How a nanobody might grip a GSKIP domain, one change at a time

Our target was the GSKIP domain-containing protein from the yeast Pichia, possibly one domain of a longer chain. Its relatives are best known for binding the kinase GSK3.

Target sequence: MSEVFCLKEYQFIVDNYTKLKYLEPLITKIELVKSDHSSSHLKVTWIEQVSERVFVDHEGWYVNPSEKYPTFEALAMKRSGGYHVKWGEALTERLNELDQLESD

The site was mostly helical. One helix offered a greasy strip, with Trp87, Leu91, Leu95 and Leu98 beside the charged Arg94 and Asp99. Met77 and His84 lay next to it, and an earlier helix carried Glu9, Phe12 and Asn16.

The binder was a nanobody, numbered sequentially along the chain shown.

Starting design: QVQLQESGGGLVQPGGSLRLSCAASGSTFGIDVMGWYRQDPGKGRELVALILSDGMELYAGSVKGRFTISRDNAKNTVYLEMSSLKPEDTAVYYCNAVKFLEGGELRAFWGQGTQVTVSS

Folding the sequences together gives this model.
Amino acid sequence: MSEVFCLKEYQFIVDNYTKLKYLEPLITKIELVKSDHSSSHLKVTWIEQVSERVFVDHEGWYVNPSEKYPTFEALAMKRSGGYHVKWGEALTERLNELDQLESD
Amino acid sequence: QVQLQESGGGLVQPGGSLRLSCAASGSTFGIDVMGWYRQDPGKGRELVALILSDGMELYAGSVKGRFTISRDNAKNTVYLEMSSLKPEDTAVYYCNAVKFLEGGELRAFWGQGTQVTVSS
């Protein structure tokens, strides 16, 4: 997986959690960290106020490279209990909003 | 376009069991989440259970321990096994599929619903 592809994946995640109101409460802070001397990564502060470096490669998303997940959401649900609980609620609220807009 | 067809609803006595099925057809590649919602008239849809593409499951607190969601990827079908049914579980149950899009948007697809009635 090229560095350009990884950076696009990172930016997509940053955009979701900084630009979409229904996702913003799920994570305290998220930012893309570009590095000249090591792999670029996401710096993620979970709602538990713990910060971790999150990476992606061709095998998936990880904090620990021996335990990779196919999606950022799957990783987040394992790393943050608060994320797990709130994720379903946030999606439900968004779906109900969209259903009301389409009804109009 | 994704089309969802629910089946398996019906009338059952309290304490009974039902199995709902939801078959997905059409452009099913890239579905990120499938699940079940239920709805009383005049209210928004309430989450029952979700299953993500990696197999991770989520349940509403009111159904945890009584309902089980599962997925057969070969058939593009999601199931909801319902046990220890209560009158409060009476609702129309809707299958849902979600694709996450670029820019943080999503596309949702819904079935037409199947009635579950729990009554003496």

At the start, its second loop (CDR2) set Leu52 on Trp87, Met56 on Met77, and Leu58 on His84 and Trp87. In its third loop (CDR3), Val98 sat on Leu95, Glu105 paired with Arg94, and Leu106 rested on Arg94 and Leu98. In the framework, Tyr37 bonded to Thr92, and Arg45 bridged to Asp99.

Structures and outcomes alike were computed, not measured: a structure prediction model's own interface score stood in for the effect of each change. Each candidate was compared with the incumbent, the best design so far.

1. The first candidate carried L50P/L58H, both in CDR2. Leu50 made only slight contact with the target's Trp87 and Leu91, while Leu58 packed against His84 and Trp87. Predicted affinity was far lower, and the incumbent stayed. The model settled on no reliable pose, so there were no new contacts to read. Proline's rigidity and histidine's polarity may both have suited this greasy area poorly, but the pair was not separated.

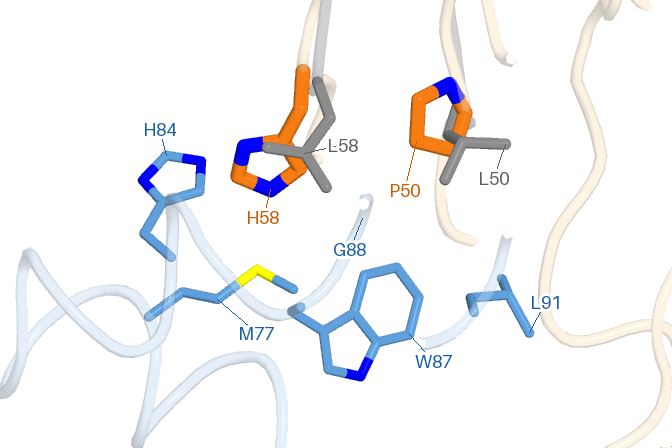
Close-up of L50P/L58H laid onto the earlier design's pose, with old side chains gray, new ones orange, and target residues Met77, His84, Trp87, Gly88 and Leu91 blue. Each close-up shows one of several predicted models, with close polar atoms joined by dashes; only those that persist from model to model count as bonds in the text.

2. Next came D54H/E102R. In CDR2, Asp54 only grazed the target's Pro70, Thr71 and Ala74; in CDR3, Glu102 had no lasting contact. The candidate was superior by the score and became the incumbent, carrying both changes. His54 now packed on Pro70 and Ala74, perhaps because its ring offered more surface than a small acid. Arg102 still touched nothing steadily, and Leu106 let go of Arg94, so the credit remained shared.

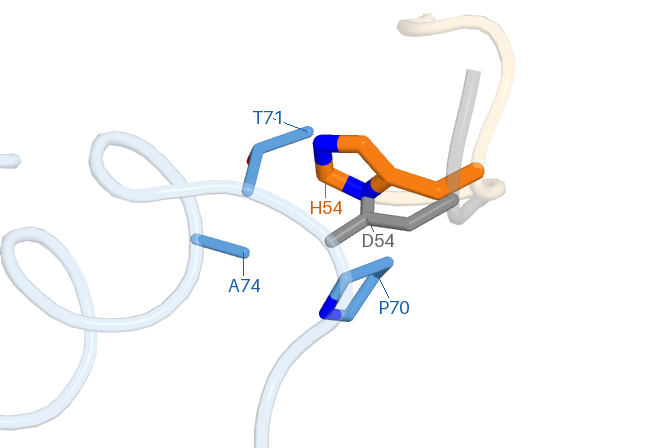
Close-up of D54H with target residues Pro70, Thr71 and Ala74.

3. L52D/L58I/L106F altered three leucines. Leu52 lay on the target's Trp87, Leu58 on His84 and Gly88, and Leu106 on Leu98. This candidate was much less likely to bind, by the model, and was dropped. No trustworthy pose emerged. A charged Asp52 facing Trp87 is one plausible culprit, though the other two changes could have contributed.

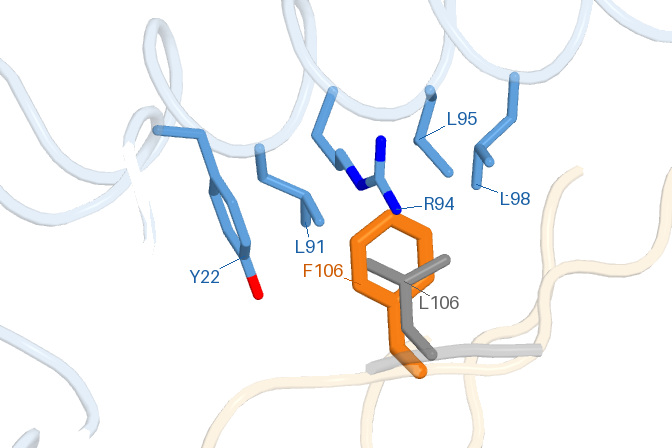
Close-up of L106F laid onto the earlier design's pose, with target residues Tyr22, Leu91, Arg94, Leu95 and Leu98.

4. L106N then tested that CDR3 position alone. Leu106 was still resting on the target's Leu98. The change was predicted to be strongly deleterious, and the incumbent held. Again the model found no dependable pose. The likely reason is that asparagine put a polar group where a greasy one had been.

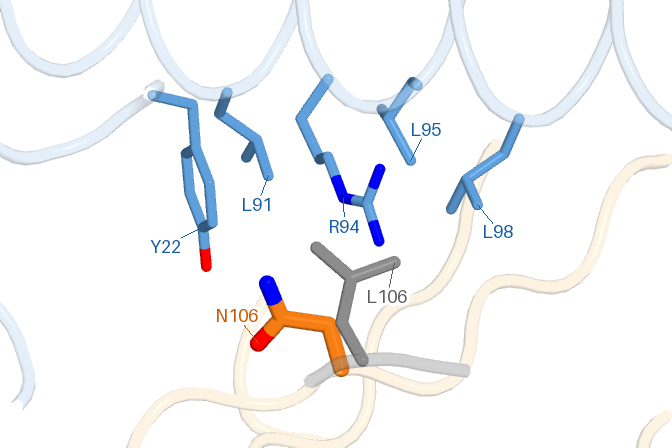
Close-up of L106N laid onto the earlier design's pose, with target residues Tyr22, Leu91, Arg94, Leu95 and Leu98.

5. One position earlier, E105G removed an acid that formed a salt bridge with the target's Arg94. The change was predicted to be about neutral, and the incumbent was kept. Gly105 had no lasting contact, so the bridge was indeed gone. In this design, at least, it seemed to add little to the predicted affinity.

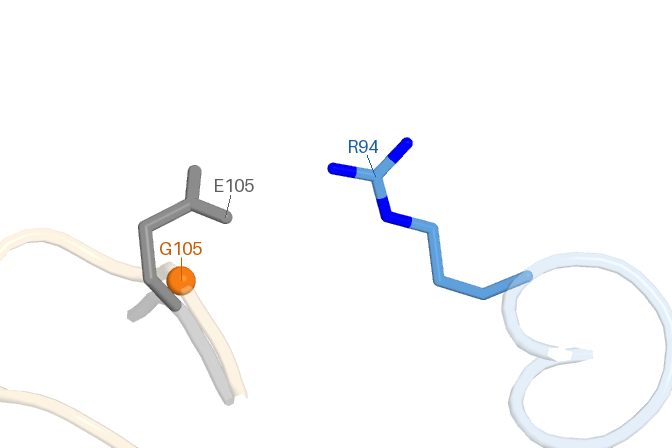
Close-up of E105G with target residue Arg94.

6. L106H returned to the leucine on the target's Leu98, this time offering a ring that can also form hydrogen bonds. It was expected to hurt badly, and the incumbent stood. The pose was once more too uncertain to interpret. Histidine is bulky but polar, which may be why it could not replace leucine here.

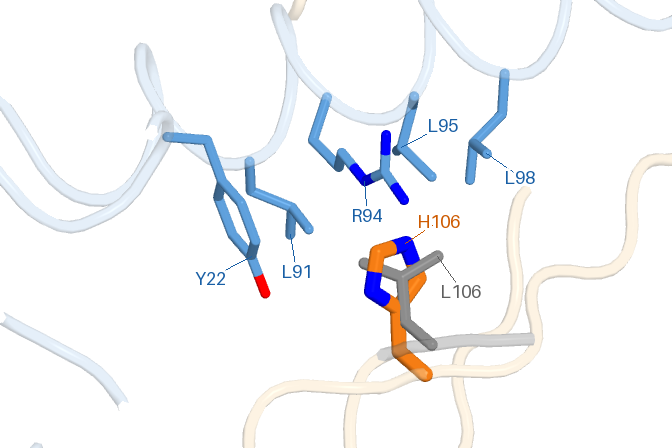
Close-up of L106H laid onto the earlier design's pose, with target residues Tyr22, Leu91, Arg94, Leu95 and Leu98.

7. F29D/S53K/G103S spanned all three loops. Phe29 and Ser53 had no steady partner, and Gly103 only brushed the target's Phe12, Asn16 and Leu20. Predicted affinity was higher, and all three changes passed into the new incumbent. None of the new residues held a steady contact, although Leu106 regained its packing on Arg94. The contacts therefore did not show which change helped.

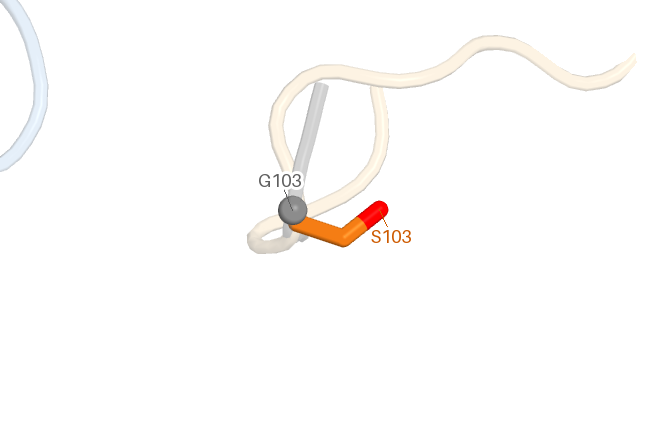
Close-up of G103S, with no target residue near enough to be drawn.

8. H54S/R102E revisited two positions changed earlier. His54 packed on the target's Pro70, and Arg102 lightly touched Phe12. The candidate was inferior by the score, so His54 and Arg102 stayed. Yet Ser54 still met Pro70, and Glu102 still touched Phe12. The contacts hardly moved, and they do not explain the drop.

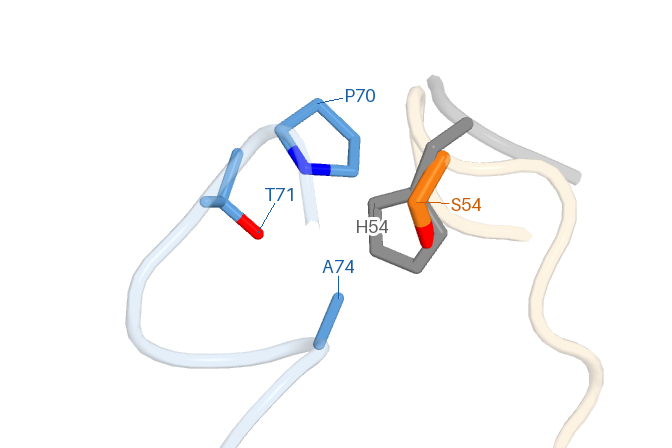
Close-up of H54S with target residues Pro70, Thr71 and Ala74.

9. R107D reversed a charge near the end of CDR3, where Arg107 had no steady target contact. By the model, the candidate was about as likely to bind as the incumbent, which remained in place. Asp107 found no partner either. That fits a side chain that takes little part in the interface.

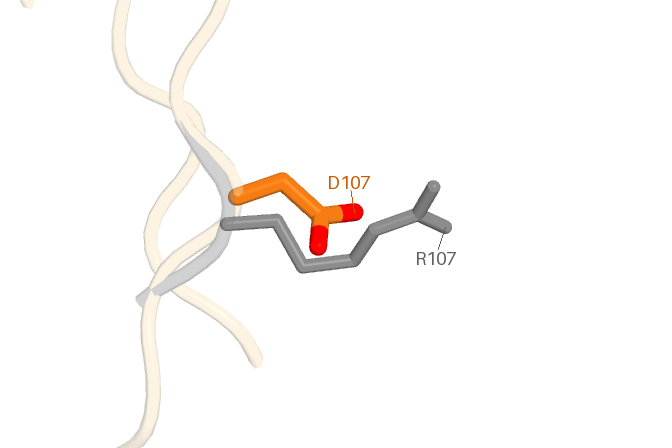
Close-up of R107D, with no target residue near enough to be drawn.

10. K99R swapped one positive side chain for another in CDR3, again at a position without a steady partner. Predicted affinity was essentially unchanged, and the incumbent continued. Arg99 made no lasting contact. With the charge preserved and nothing nearby to meet, little difference would be expected.

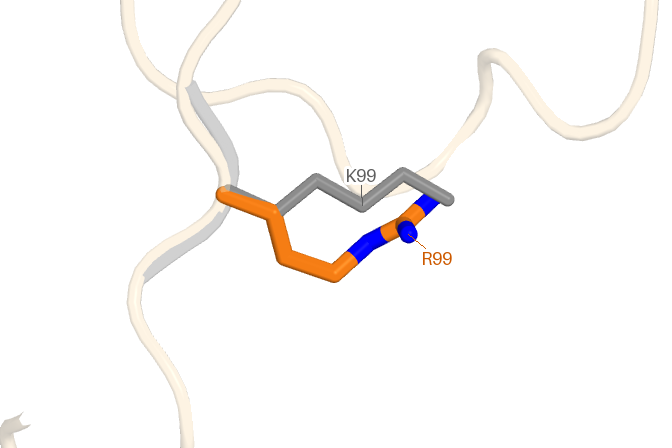
Close-up of K99R, with no target residue near enough to be drawn.

11. L52R/M56L went back to CDR2. Leu52 packed on the target's Met77 and Trp87, and Met56 on Met77. The pair was predicted to be deleterious, and neither change was kept. Arg52 gained a salt bridge with Glu73 and stayed on Trp87, while Leu56 reached Met77 and His84. However, Leu47 lost Gly88 and Leu58 lost Trp87. The new charge may not have repaid that lost greasy packing.

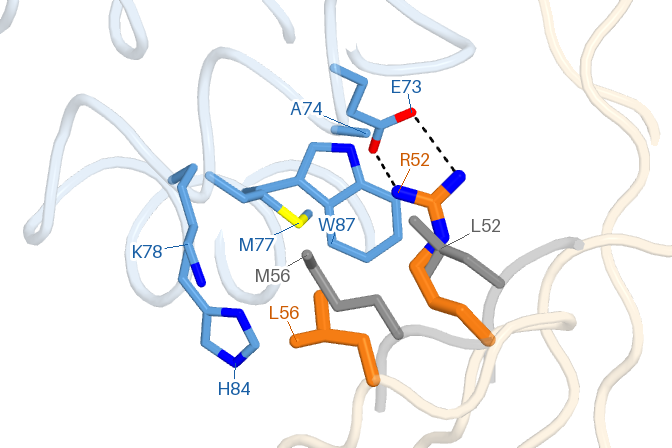
Close-up of L52R/M56L with target residues Glu73, Ala74, Met77, Lys78, His84 and Trp87.

12. M56P/A108G paired a CDR2 change with one in CDR3. Met56 packed on the target's Met77, and Ala108 lightly touched Leu95. The candidate was more likely to bind, by the model, and became the incumbent with both changes. Pro56 covered Ala74 as well as Met77, Gly108 kept its light touch, and Leu106 added Leu91 and Leu95. Greater nonpolar contact is a fair explanation, but the two changes cannot be credited separately.

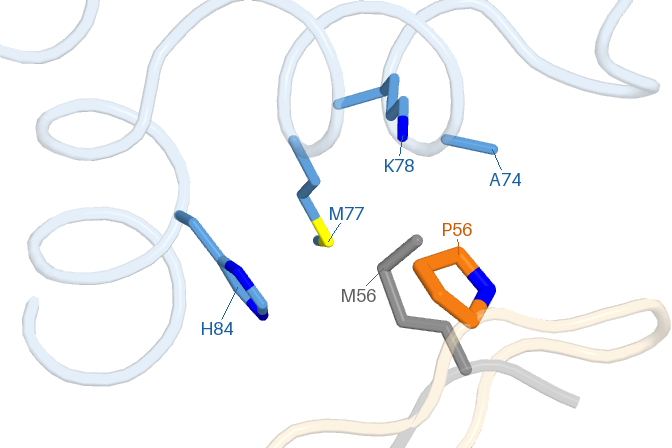
Close-up of M56P with target residues Ala74, Met77, Lys78 and His84.

13. K99R/E105G combined two changes already seen singly in earlier incumbents. Lys99 had no steady partner; Glu105 held its salt bridge with the target's Arg94. This time predicted affinity was far lower, and the incumbent survived. Gly105 merely brushed Leu20. Gly104 lost a backbone hydrogen bond to Tyr22, and Phe100 lost Leu91, while Val98 gained Leu91. The bridge may have mattered more in this design, but the pair leaves that open.

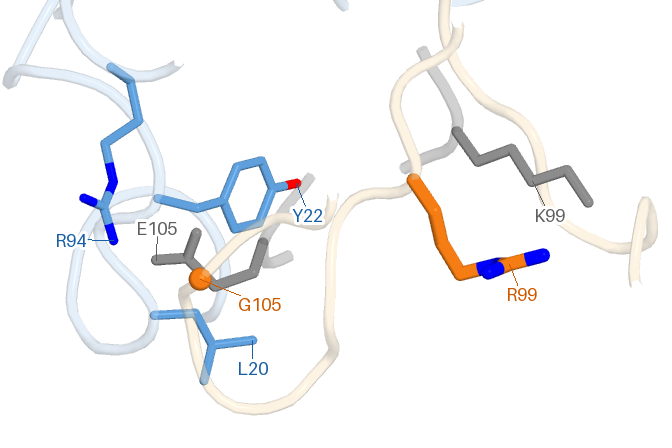
Close-up of K99R/E105G with target residues Leu20, Tyr22 and Arg94.

14. E57R/G104A followed. Glu57 barely reached the target's His84, and Gly104 made a backbone hydrogen bond to Tyr22. The pair was expected to hurt, and it was set aside. Arg57 did no more than Glu57 had. Ala104 packed on Asn16 and Leu20 but gave up the hydrogen bond, and Leu106 lost Leu91. Alanine's small side chain may have been poor compensation, though E57R clouds the matter.

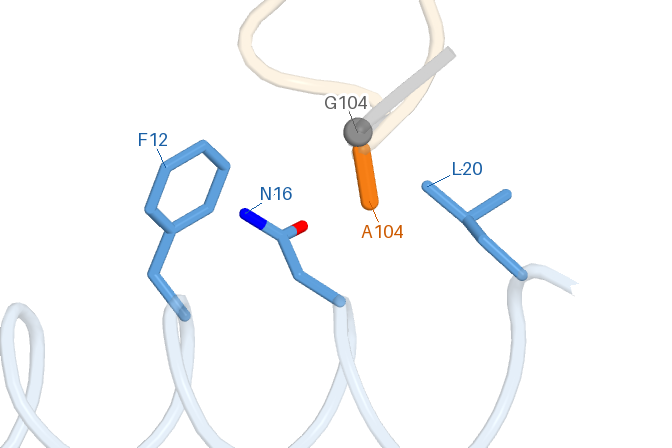
Close-up of G104A with target residues Phe12, Asn16 and Leu20.

15. R107D was tried again, now in the newer incumbent. Arg107 still had no steady target contact. The score barely separated the two designs, and the incumbent was retained. Asp107 stayed without a partner, although Glu105 now packed on Leu20. As before, a side chain away from the target seemed free to change charge.

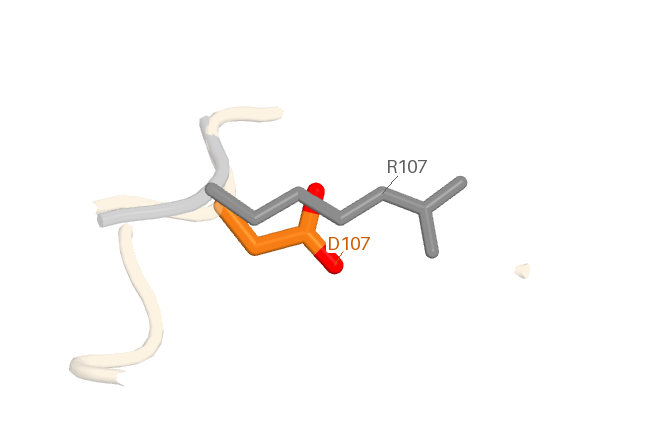
Close-up of R107D in the later design, with no target residue near enough to be drawn.

16. L52F/L58N/R102E changed three contact positions. Leu52 packed on the target's Met77 and Trp87, Leu58 on His84 and Gly88, and Arg102 lightly touched Phe12. The candidate was inferior by the score, and the incumbent stayed. Phe52 added Glu73, and Asn58 hydrogen-bonded to the backbone of His84, but His54 lost Pro70 and Phe100 lost Leu91. Those losses may have outweighed the gains; no single change can be blamed.

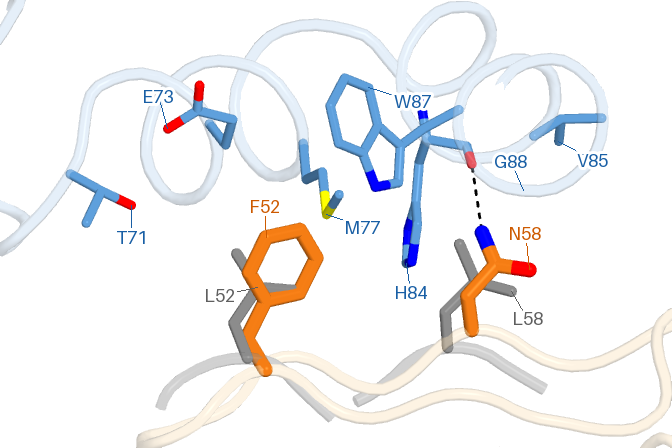
Close-up of L52F/L58N with target residues Thr71, Glu73, Met77, His84, Val85, Trp87 and Gly88.

17. L50W/L52E/E105Q came next. Leu50 packed on the target's Trp87, Leu52 on Met77 and Trp87, and Glu105 bridged to Arg94. Predicted affinity fell a long way, and all three changes were rejected. The model offered no pose firm enough to describe. An acid at 52, among nonpolar neighbors, is a reasonable suspect but not an isolated one.

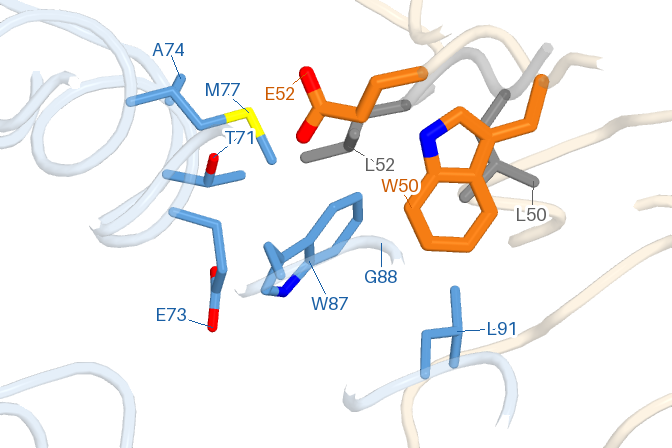
Close-up of L50W/L52E laid onto the target site, with target residues Thr71, Glu73, Ala74, Met77, Trp87, Gly88 and Leu91.

18. G104L was a single change in CDR3, where Gly104 made its backbone hydrogen bond to the target's Tyr22. It was predicted to be beneficial, and Leu104 entered the incumbent. The new side chain packed on Phe12, Asp15, Asn16, Lys19 and Leu20. Arg102 also gained Phe12 and a salt bridge with Glu9, while Glu105 lost its bridge to Arg94. Leucine's larger nonpolar surface probably more than offset the lost bonds.

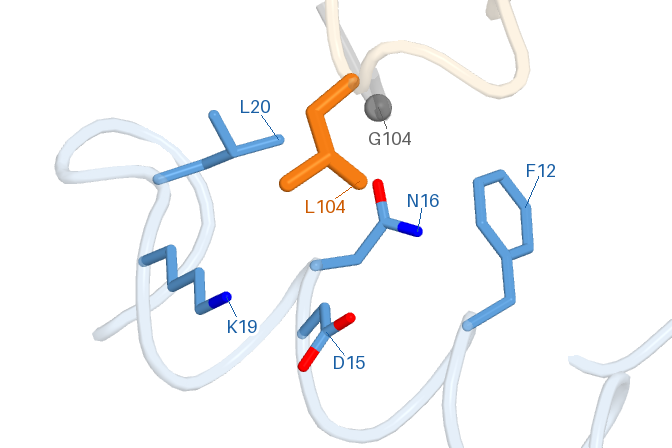
Close-up of G104L with target residues Phe12, Asp15, Asn16, Lys19 and Leu20.

19. D29E/L104G kept the acid in CDR1, where Asp29 had no steady partner, and removed Leu104 from its five target neighbors. The candidate was less likely to bind, by the model, and the incumbent stood. Glu29 still touched nothing steadily. Gly104 recovered the backbone bond to Tyr22, and Glu105 its bridge to Arg94, but Arg102 lost Glu9. Losing leucine's broad packing is the likelier reason, though two changes were made.

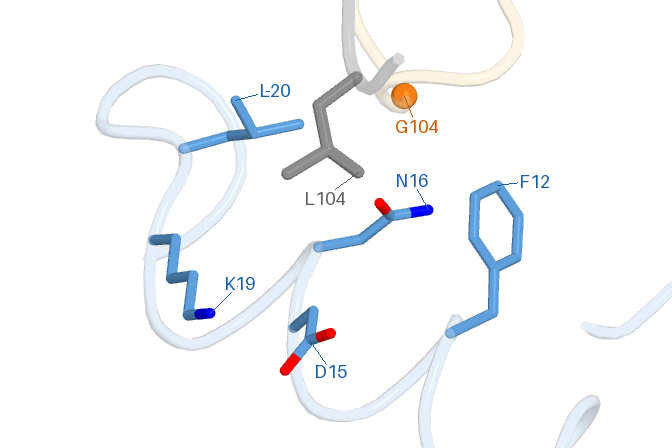
Close-up of L104G with target residues Phe12, Asp15, Asn16, Lys19 and Leu20.

The overall best was therefore the candidate with G104L, which also carried F29D, S53K, D54H, M56P, E102R, G103S and A108G. Its predicted affinity was far higher than the starting design's.

Final design: QVQLQESGGGLVQPGGSLRLSCAASGSTDGIDVMGWYRQDPGKGRELVALILKHGPELYAGSVKGRFTISRDNAKNTVYLEMSSLKPEDTAVYYCNAVKFLRSLELRGFWGQGTQVTVSS

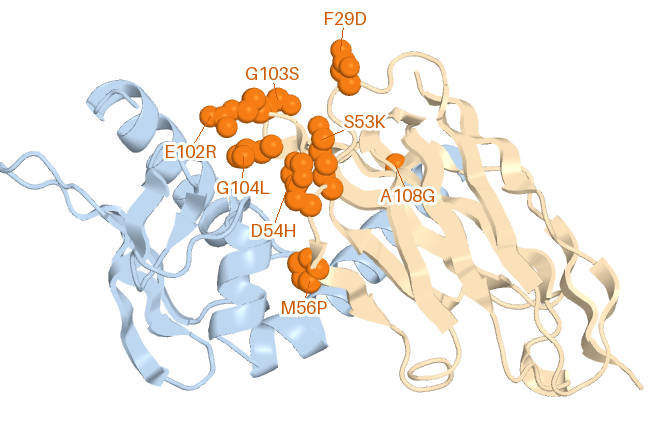
The whole final complex, target pale blue and binder pale orange, with the side chains that differ from the start shown as orange spheres.

What did this target want, as far as the predictions go? Above all, they favored leucine at 106, against Leu91 and Leu95: asparagine and histidine each failed there alone, and phenylalanine failed in company. They also favored leucine at 104, where it covered Phe12 and Leu20; glycine was inferior, and alanine did poorly alongside another change.

In CDR2, the predictions favored keeping leucines at 50, 52 and 58 around Trp87. Every replacement tried there lost, but always in combination, so the warning against charge or polarity is firm only as a pattern. Proline at 56, histidine at 54 and arginine at 102 belonged to winning sets, without separate proof. Arg102 suited Glu9 by charge in the final model.

Glu105 was a conditional case: its loss was neutral alone but came with a steep drop beside K99R, and its salt bridge was absent from the final design. Positions 99 and 107 tolerated single changes. Tyr37, Arg45 and Trp110 supported the interface throughout, but were never tested. The predictions favor filling the greasy strip first, placing charge only where an opposite charge waits, and leaving the leucines that face the target alone.